Substitutions in a minibinder against bacterial catechol 2,3-dioxygenase

Target, catechol 2,3-dioxygenase: MISRIDHIVLTVRDIDRAAGFYSAVLGMQVETFAGGRKALHFGTQKINLQTLGQETRNHACIGSGDLCLITDMTPQDLLEHLALRGVSITEGPVAKTGARGPITSIYFNDPDGNLIEVSSYD

Starting binder: SMEFTEEEKAEFREMARNNLRQYYITQGWLRKALRNGGSEKSRALYRAAMKRHMRVHRGHMELAAQ

Predicted structure:
């Protein structure tokens, strides 16, 4: 019945600042669309950005995002990439369990305090 | 060209400080893993991470000195 996640929405204080972070740090492609709204593209998926209160039917809070992204980079190359960009790592590299089995994960926060886990499968 | 502005050099020094801080934070995680019987994989991951943070720290210090 349900096959996959098509997209999610992150709530941020400043759409341009968030888009700059995900583009520079995680290599996501920024798409601007109607009304100056922005989406972050990576692989065949996307994340839409909104400010707090822009959607009245959810109960999102700033920093309530918590998501896991998959990379083809090795954990050590991912760590160096983040280190070169001044990202403050809050945990990892560390062994965890993903949806399809073991992963190695690195955790950090985006500018709004959303928790980002970037992981590689062995 | 390897010429950098004073503002760029200051950014390199800040990045170097961030990576040195991350080195010591990771060392704390390694020490905790050693005390609590952490797996060999966990210990190896932390040791490798410390090496990378130190390499990035030193690289930024070198850039700031140019």
């Amino acid at each position: 019945m349900i096959s996959r996640i098509d997209h999610i929405v992150l709530t941020v204080r400043d759409i341009d600042r968030a888009a700059g972070f995900y583009s520079a740090v995680l290599g996501m492609q920024v798409e601007t669309f109607a009304g100056g709204r922005k989406a972050l593209h990576f692989g065949t998926q996307k994340i839409n950005l909104q400010t707090l209160g822009q959607e009245t039917r959810n109960h999102a809070c700033i920093g309530s995002g918590d998501l896991c992204l998959i990379t083809d980079m090795t954990p050590q190359d991912l760590l160096e990439h983040l280190a070169l960009r001044g990202v403050s790592i809050t945990e990892g590299p560390v062994a965890k369990t993903g949806a399809r089995g073991p992963i190695t994960s690195i955790y950090f926060n985006d500018p709004d305090g959303n928790l980002i886990e970037v992981s590689s499968y062995d | 060209s390897m010429e950098f502005t004073e503002e760029e050099k200051a950014e390199f020094r800040e990045m170097a400080r961030n990576n040195l801080r991350q080195y010591y934070i990771t060392q704390g995680w390694l020490r905790k893993a050693l005390r609590n019987g952490g797996s060999e994989k966990s210990r190896a991951l932390y040791r490798a991470a410390m090496k990378r943070h130190m390499r990035v720290h030193r690289g930024h210090m070198e850039l700031a000195a140019q």

However plausible they seem, the structures and binding effects described here are computed predictions, not measurements.

1. After R52E, the predicted affinity for the target is far lower than that of the starting design, which remains the reference. In the binder's second helix, Arg52 forms salt bridges with target Asp77 and Glu80, hydrogen bonds to the backbone of Gln76, and lies against Gln76, Leu79 and Glu80. The variant cannot be placed reliably on the target. A likely reason is that glutamate brings a negative charge next to two acidic side chains.

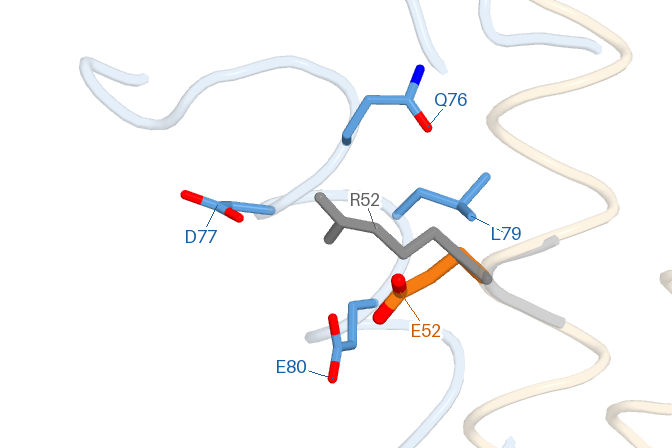
R52E laid onto the reference pose near target Gln76, Asp77, Leu79 and Glu80, with the old side chain gray, the new one orange and target residues blue. Dashes in these pictures mark polar contacts in a single prediction; some don't hold up in repeat predictions, and the text doesn't count them.

2. Together, Q22S and H60Y are predicted to strongly disfavor binding. In the reference, Gln22 of the binder's first helix rests on target Ser88 and Ile89 and hydrogen bonds to the Ile89 backbone, while His60 of the second helix meets target Leu84. Serine may be too short to reach that backbone, but with two substitutions and no dependable model of the complex, neither can be singled out.

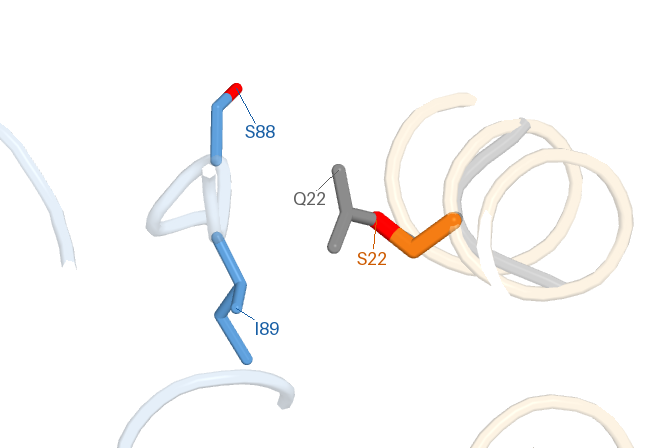
Q22S laid onto the reference pose, with target Ser88 and Ile89.

3. Carrying A48T, the binder is expected to attach about as firmly as before, and the substitution is not kept. Alanine and threonine at this second-helix position both touch target Gln76, so the added hydroxyl and methyl groups appear to find nothing new. Nearby, binder Arg52 loses its close packing against target Glu80, with no evident net cost.

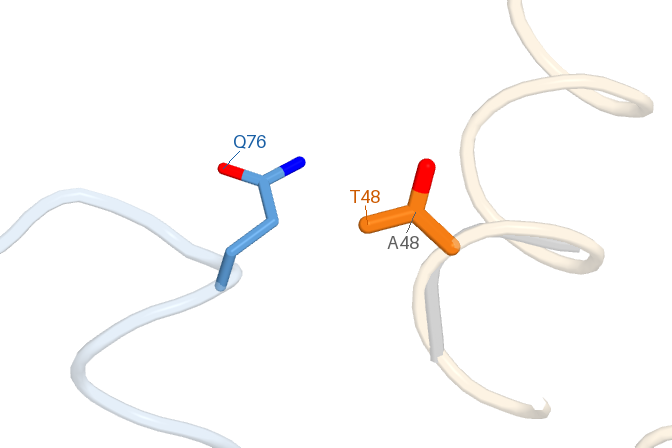
A48T beside target Gln76.

4. Against the target, the R52H variant is predicted to perform far worse than the reference. No convincing bound arrangement emerges. Histidine is shorter than arginine and mostly uncharged, so it probably gives up the salt bridges to target Asp77 and Glu80, and its rigid, polar ring may be a poor replacement for arginine's hydrocarbon stem against Leu79.

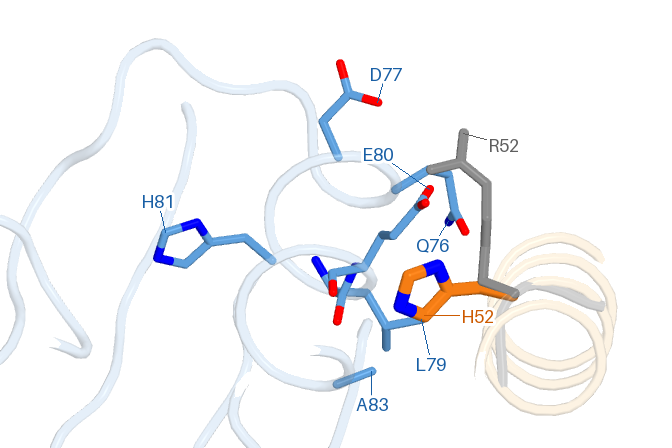
R52H laid onto the reference pose, with target Gln76, Asp77, Leu79, Glu80, His81 and Ala83.

5. The variant with A49L and H53F is modelled as associating much less readily than the reference. Binder Ala49 sits against target Leu79 and Pro93, and binder His53, one helical turn along, also meets Leu79. Both replacements add bulk and may crowd this patch, although the variant's position on the target is uncertain and the two effects cannot be separated.

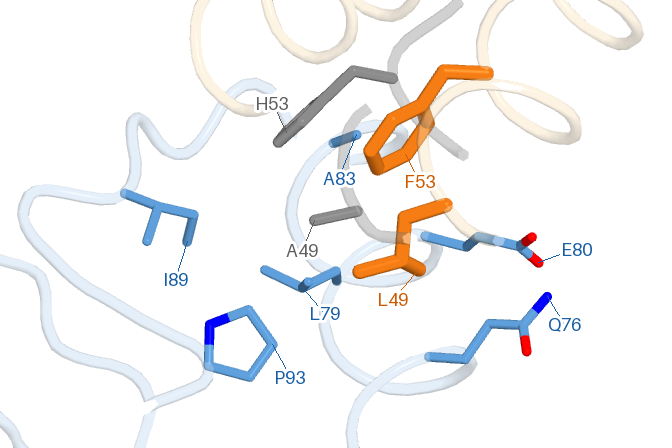
A49L and H53F among target Gln76, Leu79, Glu80, Ala83, Ile89 and Pro93.

6. Carrying H60M, the design is predicted to be a much weaker binder than the reference. Binder His60 lies against target Leu84, whereas the methionine variant has no well-defined binding mode. Methionine is ordinarily a good partner for leucine, so the result suggests that hydrophobicity is not enough here and that a flat ring may matter.

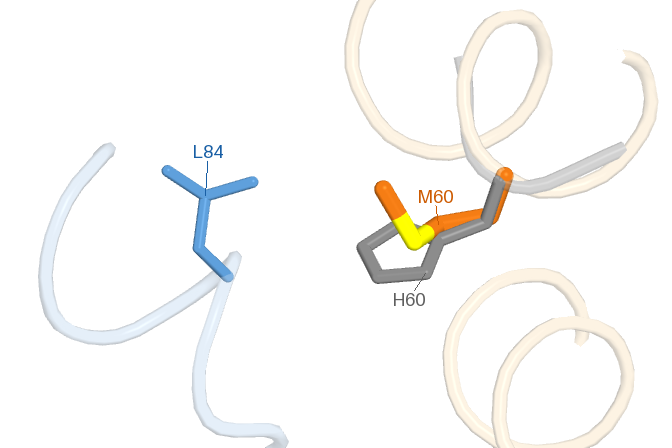
H60M laid onto the reference pose, with target Leu84.

7. After L45V and A48L, the computed affinity is far lower. In the reference, Leu45 of the binder's second helix reaches target Pro93 and Thr104, and binder Ala48 touches target Gln76. Valine shortens the first side chain while leucine enlarges the second. Either could spoil the fit, and the modelled complex is too uncertain to say which.

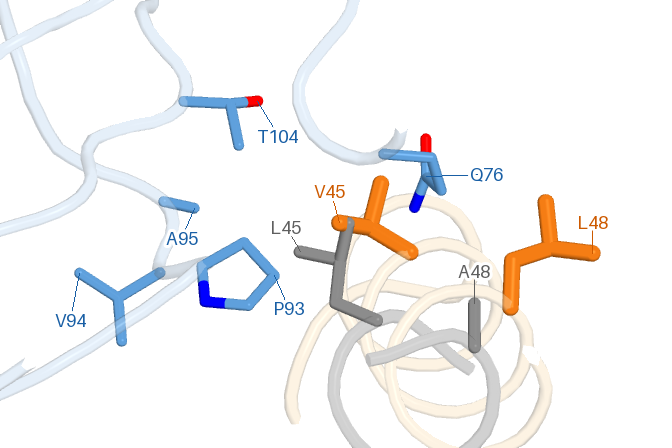
L45V and A48L with target Gln76, Pro93, Val94, Ala95 and Thr104.

8. R52I is predicted to strongly favor binding, and this variant becomes the reference. Binder Ile52 still lies against target Gln76, Leu79 and Glu80, but lacks arginine's two salt bridges and its backbone hydrogen bond. Elsewhere, binder His60 gains a hydrogen bond to the backbone of target Leu84, while binder Ala48 and Ala49 lose their contacts with target Gln76 and Leu79, respectively. Despite the nearby acids, the site seems to prefer a compact nonpolar side chain, perhaps because it covers Leu79 without the cost of stripping water from a charge.

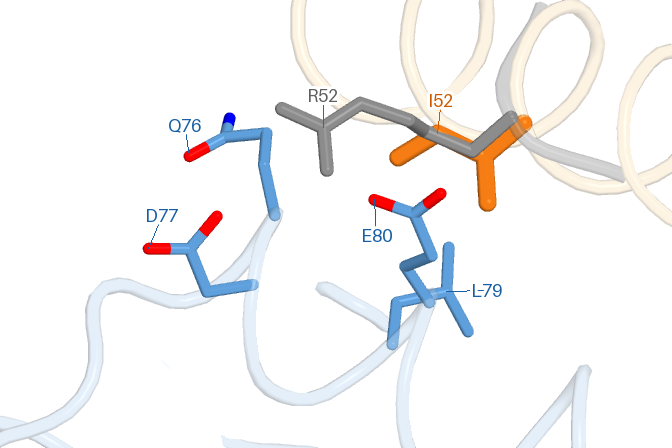
R52I with target Gln76, Asp77, Leu79 and Glu80.

9. With H60W, the binder is expected to hold the target with about equal firmness, so the reference keeps His60. Tryptophan only grazes target Leu84, giving up histidine's closer contact and its hydrogen bond to that residue's backbone. The contacts do not explain why this costs so little, but the hydrogen bond appears dispensable.

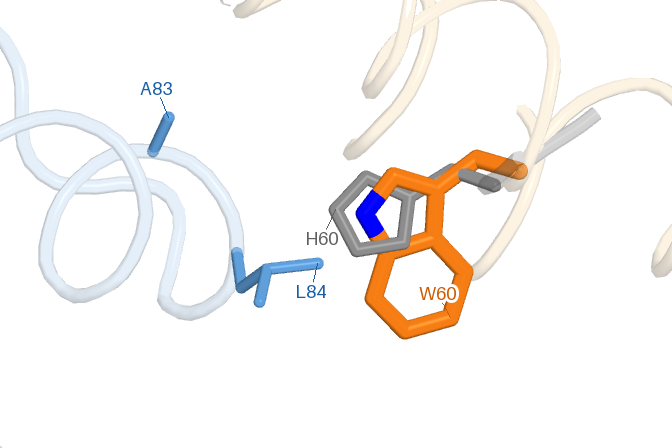
H60W beside target Ala83 and Leu84.

10. The I52N variant performs far worse than the reference in the prediction. Binder Ile52 is seated against target Gln76, Leu79 and Glu80, whereas asparagine yields no trustworthy complex. The two side chains are similar in size, which points to isoleucine's nonpolar character, more than its compactness, as the useful property.

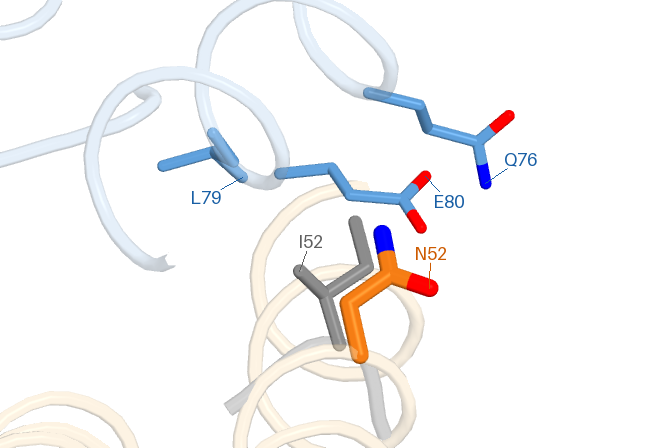
I52N with target Gln76, Leu79 and Glu80.

11. With Q22M and K41F, the binder is predicted to associate much less readily. Binder Met22 still rests on target Ser88 and Ile89 but cannot make glutamine's hydrogen bond to the backbone. Near the start of the second helix, Phe41 trades lysine's salt bridge with target Asp122 for contact with target Ala95. Binder Met15 and Leu45 also lose contact with target Arg85 and Thr104, respectively. The two lost polar links are plausible causes, though their shares are unknown.

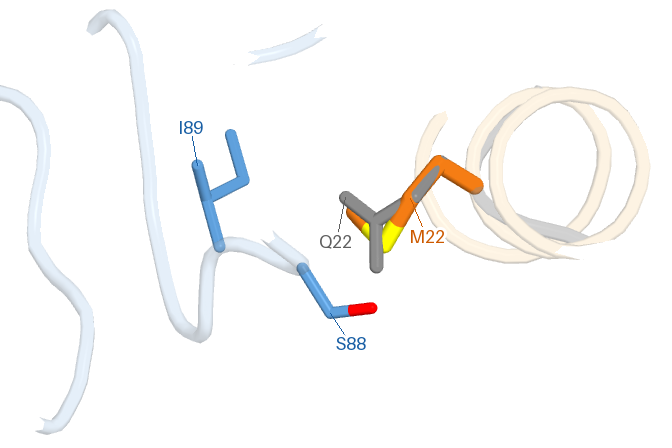
Q22M beside target Ser88 and Ile89.

12. Carrying L45I, the design is expected to be a far weaker binder. In the reference, binder Leu45 spans target Pro93, Val94 and Thr104, and isoleucine retains only Pro93. The salt bridge from binder Lys41 to target Asp122 also goes, as does the contact of binder Ala49 with Pro93. Since the two side chains are isomers, shape is the likely cause: isoleucine branches next to the backbone and puts less bulk at the far end.

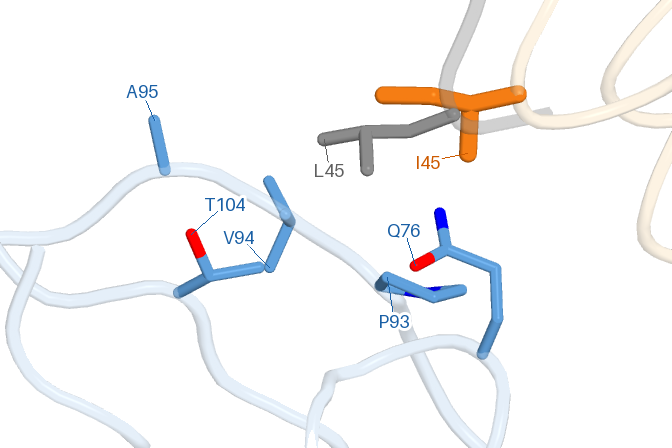
L45I with target Gln76, Pro93, Val94, Ala95 and Thr104.

13. After Y46R and H53M, the predicted affinity is much lower, and no reliable bound structure is obtained. Both second-helix residues touch the target only lightly in the reference, Tyr46 at target Gly92, Pro93 and Val94, and His53 at target Leu79, Ala83 and Ile89. Such faint contacts do not account for so large a loss, and either substitution could be responsible.

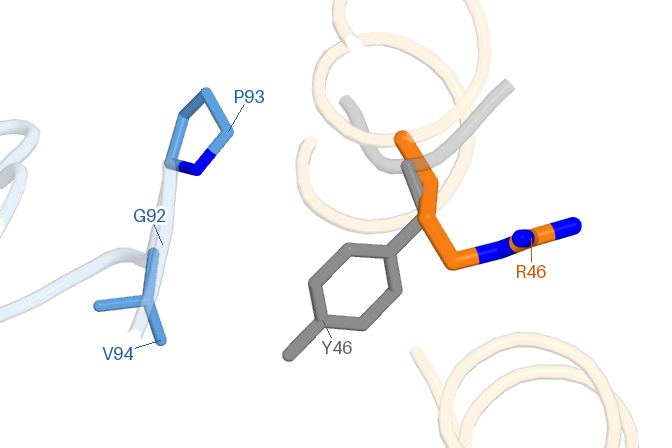
Y46R laid onto the reference pose, with target Gly92, Pro93 and Val94.

14. Y46G on its own strongly disfavors binding in the model. Of tyrosine's light contacts, glycine retains only a brush with target Pro93, and the changes spread. Binder Leu45 exchanges target Thr104 for Pro75, binder Ala49 regains target Leu79, binder Trp29 leaves target Thr90, and binder His60 loses its hydrogen bond to target Leu84. Tyrosine may help hold the binder in position, or glycine may loosen the helix.

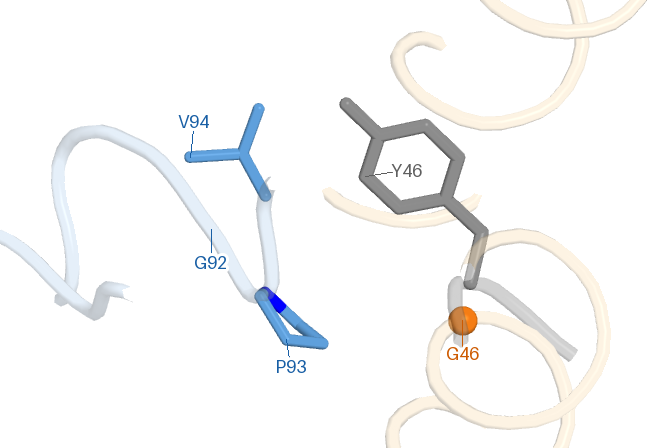
Y46G with target Gly92, Pro93 and Val94.

15. Carrying S42N, the binder is predicted to attach more firmly, and the substitution joins Ile52 in the new reference. Ser42, early in the binder's second helix, makes no lasting contact with the target. Asparagine reaches further, and its amide hydrogen bonds to the backbone of target Ala95, in a strand. Binder Lys41 also settles against Ala95, so the gain probably comes from better anchoring at this end of the helix.

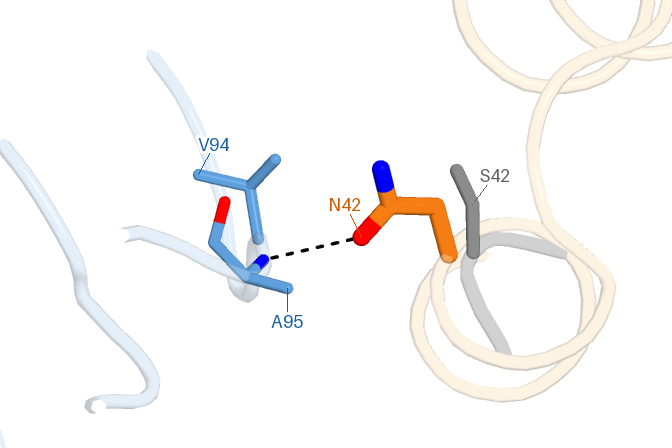
S42N beside target Val94 and Ala95.

16. The variant with Q22A and N42S is computed to perform worse than the reference. Binder Ser42 gives up the hydrogen bond to target Ala95, and binder Ala22 loses its hold on target Ser88 and the Ile89 backbone, merely skimming Ile89. Binder Trp29, Lys41 and Leu45 lose contact with target Thr90, Ala95 and Val94, respectively. Undoing S42N should carry a cost by itself, so the share due to Q22A is unclear.

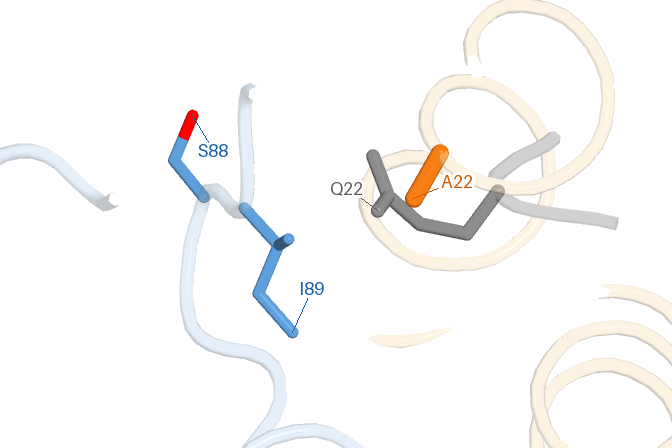
Q22A beside target Ser88 and Ile89.

17. With N18K and H60F, the binder is predicted to associate more readily, and both substitutions pass into the reference. In the first helix, binder Asn18 hydrogen bonds to target Ser88 and the Gly86 backbone, whereas Lys18 simply lies against Gly86. Binder Phe60 stays on target Leu84 without histidine's hydrogen bond. A nonpolar ring plausibly suits that leucine, but neither substitution is tested alone, and the contacts by themselves do not explain the gain.

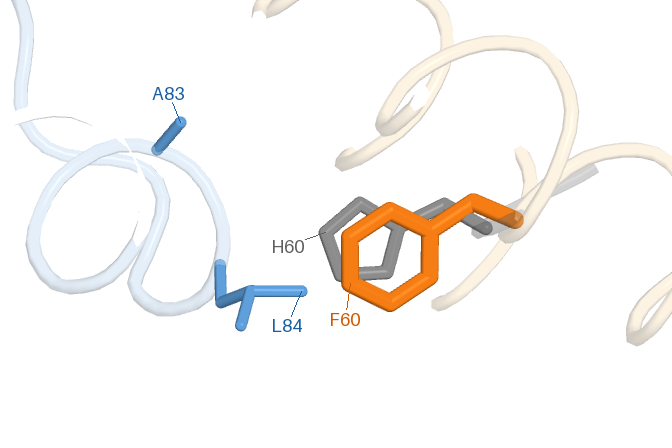
H60F beside target Ala83 and Leu84.

18. Carrying M15E, the design is expected to be a weaker binder, and the reference stands. Met15 in the binder's first helix lies across target Arg85 and Gly86, while glutamate scarcely reaches Gly86 and forms no salt bridge with Arg85. Binder Lys18 also leaves Gly86, and binder Asn19 loses both its packing and its hydrogen bond with target Ala83. Methionine's nonpolar length appears to keep this stretch of helix seated.

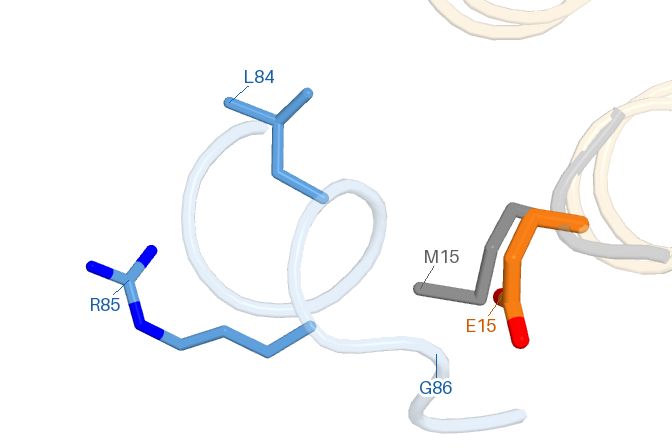
M15E with target Leu84, Arg85 and Gly86.

The best design overall is variant 17, which carries N18K, S42N, R52I and H60F. It is predicted to bind far better than the starting design, and its interface is modelled with confidence.

Final binder: SMEFTEEEKAEFREMARKNLRQYYITQGWLRKALRNGGSEKNRALYRAAMKIHMRVHRGFMELAAQ

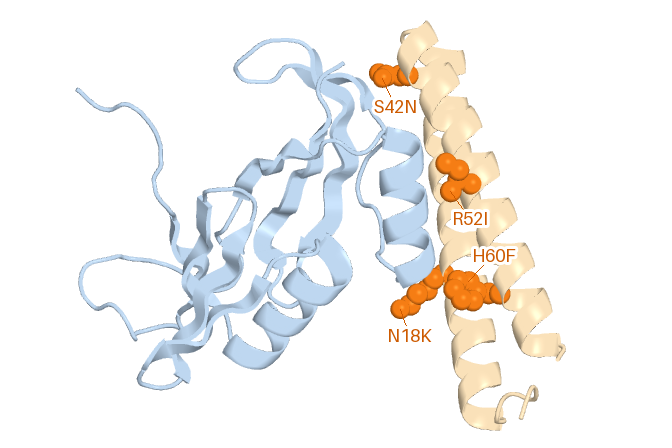
The whole final complex, with the target pale blue, the binder pale orange and the side chains that differ from the start as orange spheres.

Along the target helix that runs through Gln76 to Arg85, the predictions favor mostly nonpolar side chains of the right shape. The clearest preference is for isoleucine at binder position 52, over target Leu79, where it does far better than arginine and where glutamate, histidine and asparagine all fare poorly. Binder position 60 seems to want a ring against target Leu84: phenylalanine appears in the best design alongside Lys18, and histidine and tryptophan are about equal. Methionine there is disfavored, as is tyrosine paired with Q22S, though both are tested only with Arg52. At binder position 15, methionine is preferred to glutamate.

Around target Pro93 to Ala95, the predictions favor leucine over isoleucine at binder position 45, tyrosine over glycine at 46, and asparagine at 42 to reach the target's backbone. The best design also keeps backbone hydrogen bonds from binder Asn19 and Gln22, salt bridges from binder Lys41 and Arg55 to target Asp122 and Glu80, and packing by binder Trp29, Ala49, His53 and Val56, although no variant isolates their contributions. The predictions argue against enlarging binder positions 49 and 53 together, against assuming that a lightly touching residue is expendable, and against choosing a charged side chain merely because the target has an opposite charge nearby.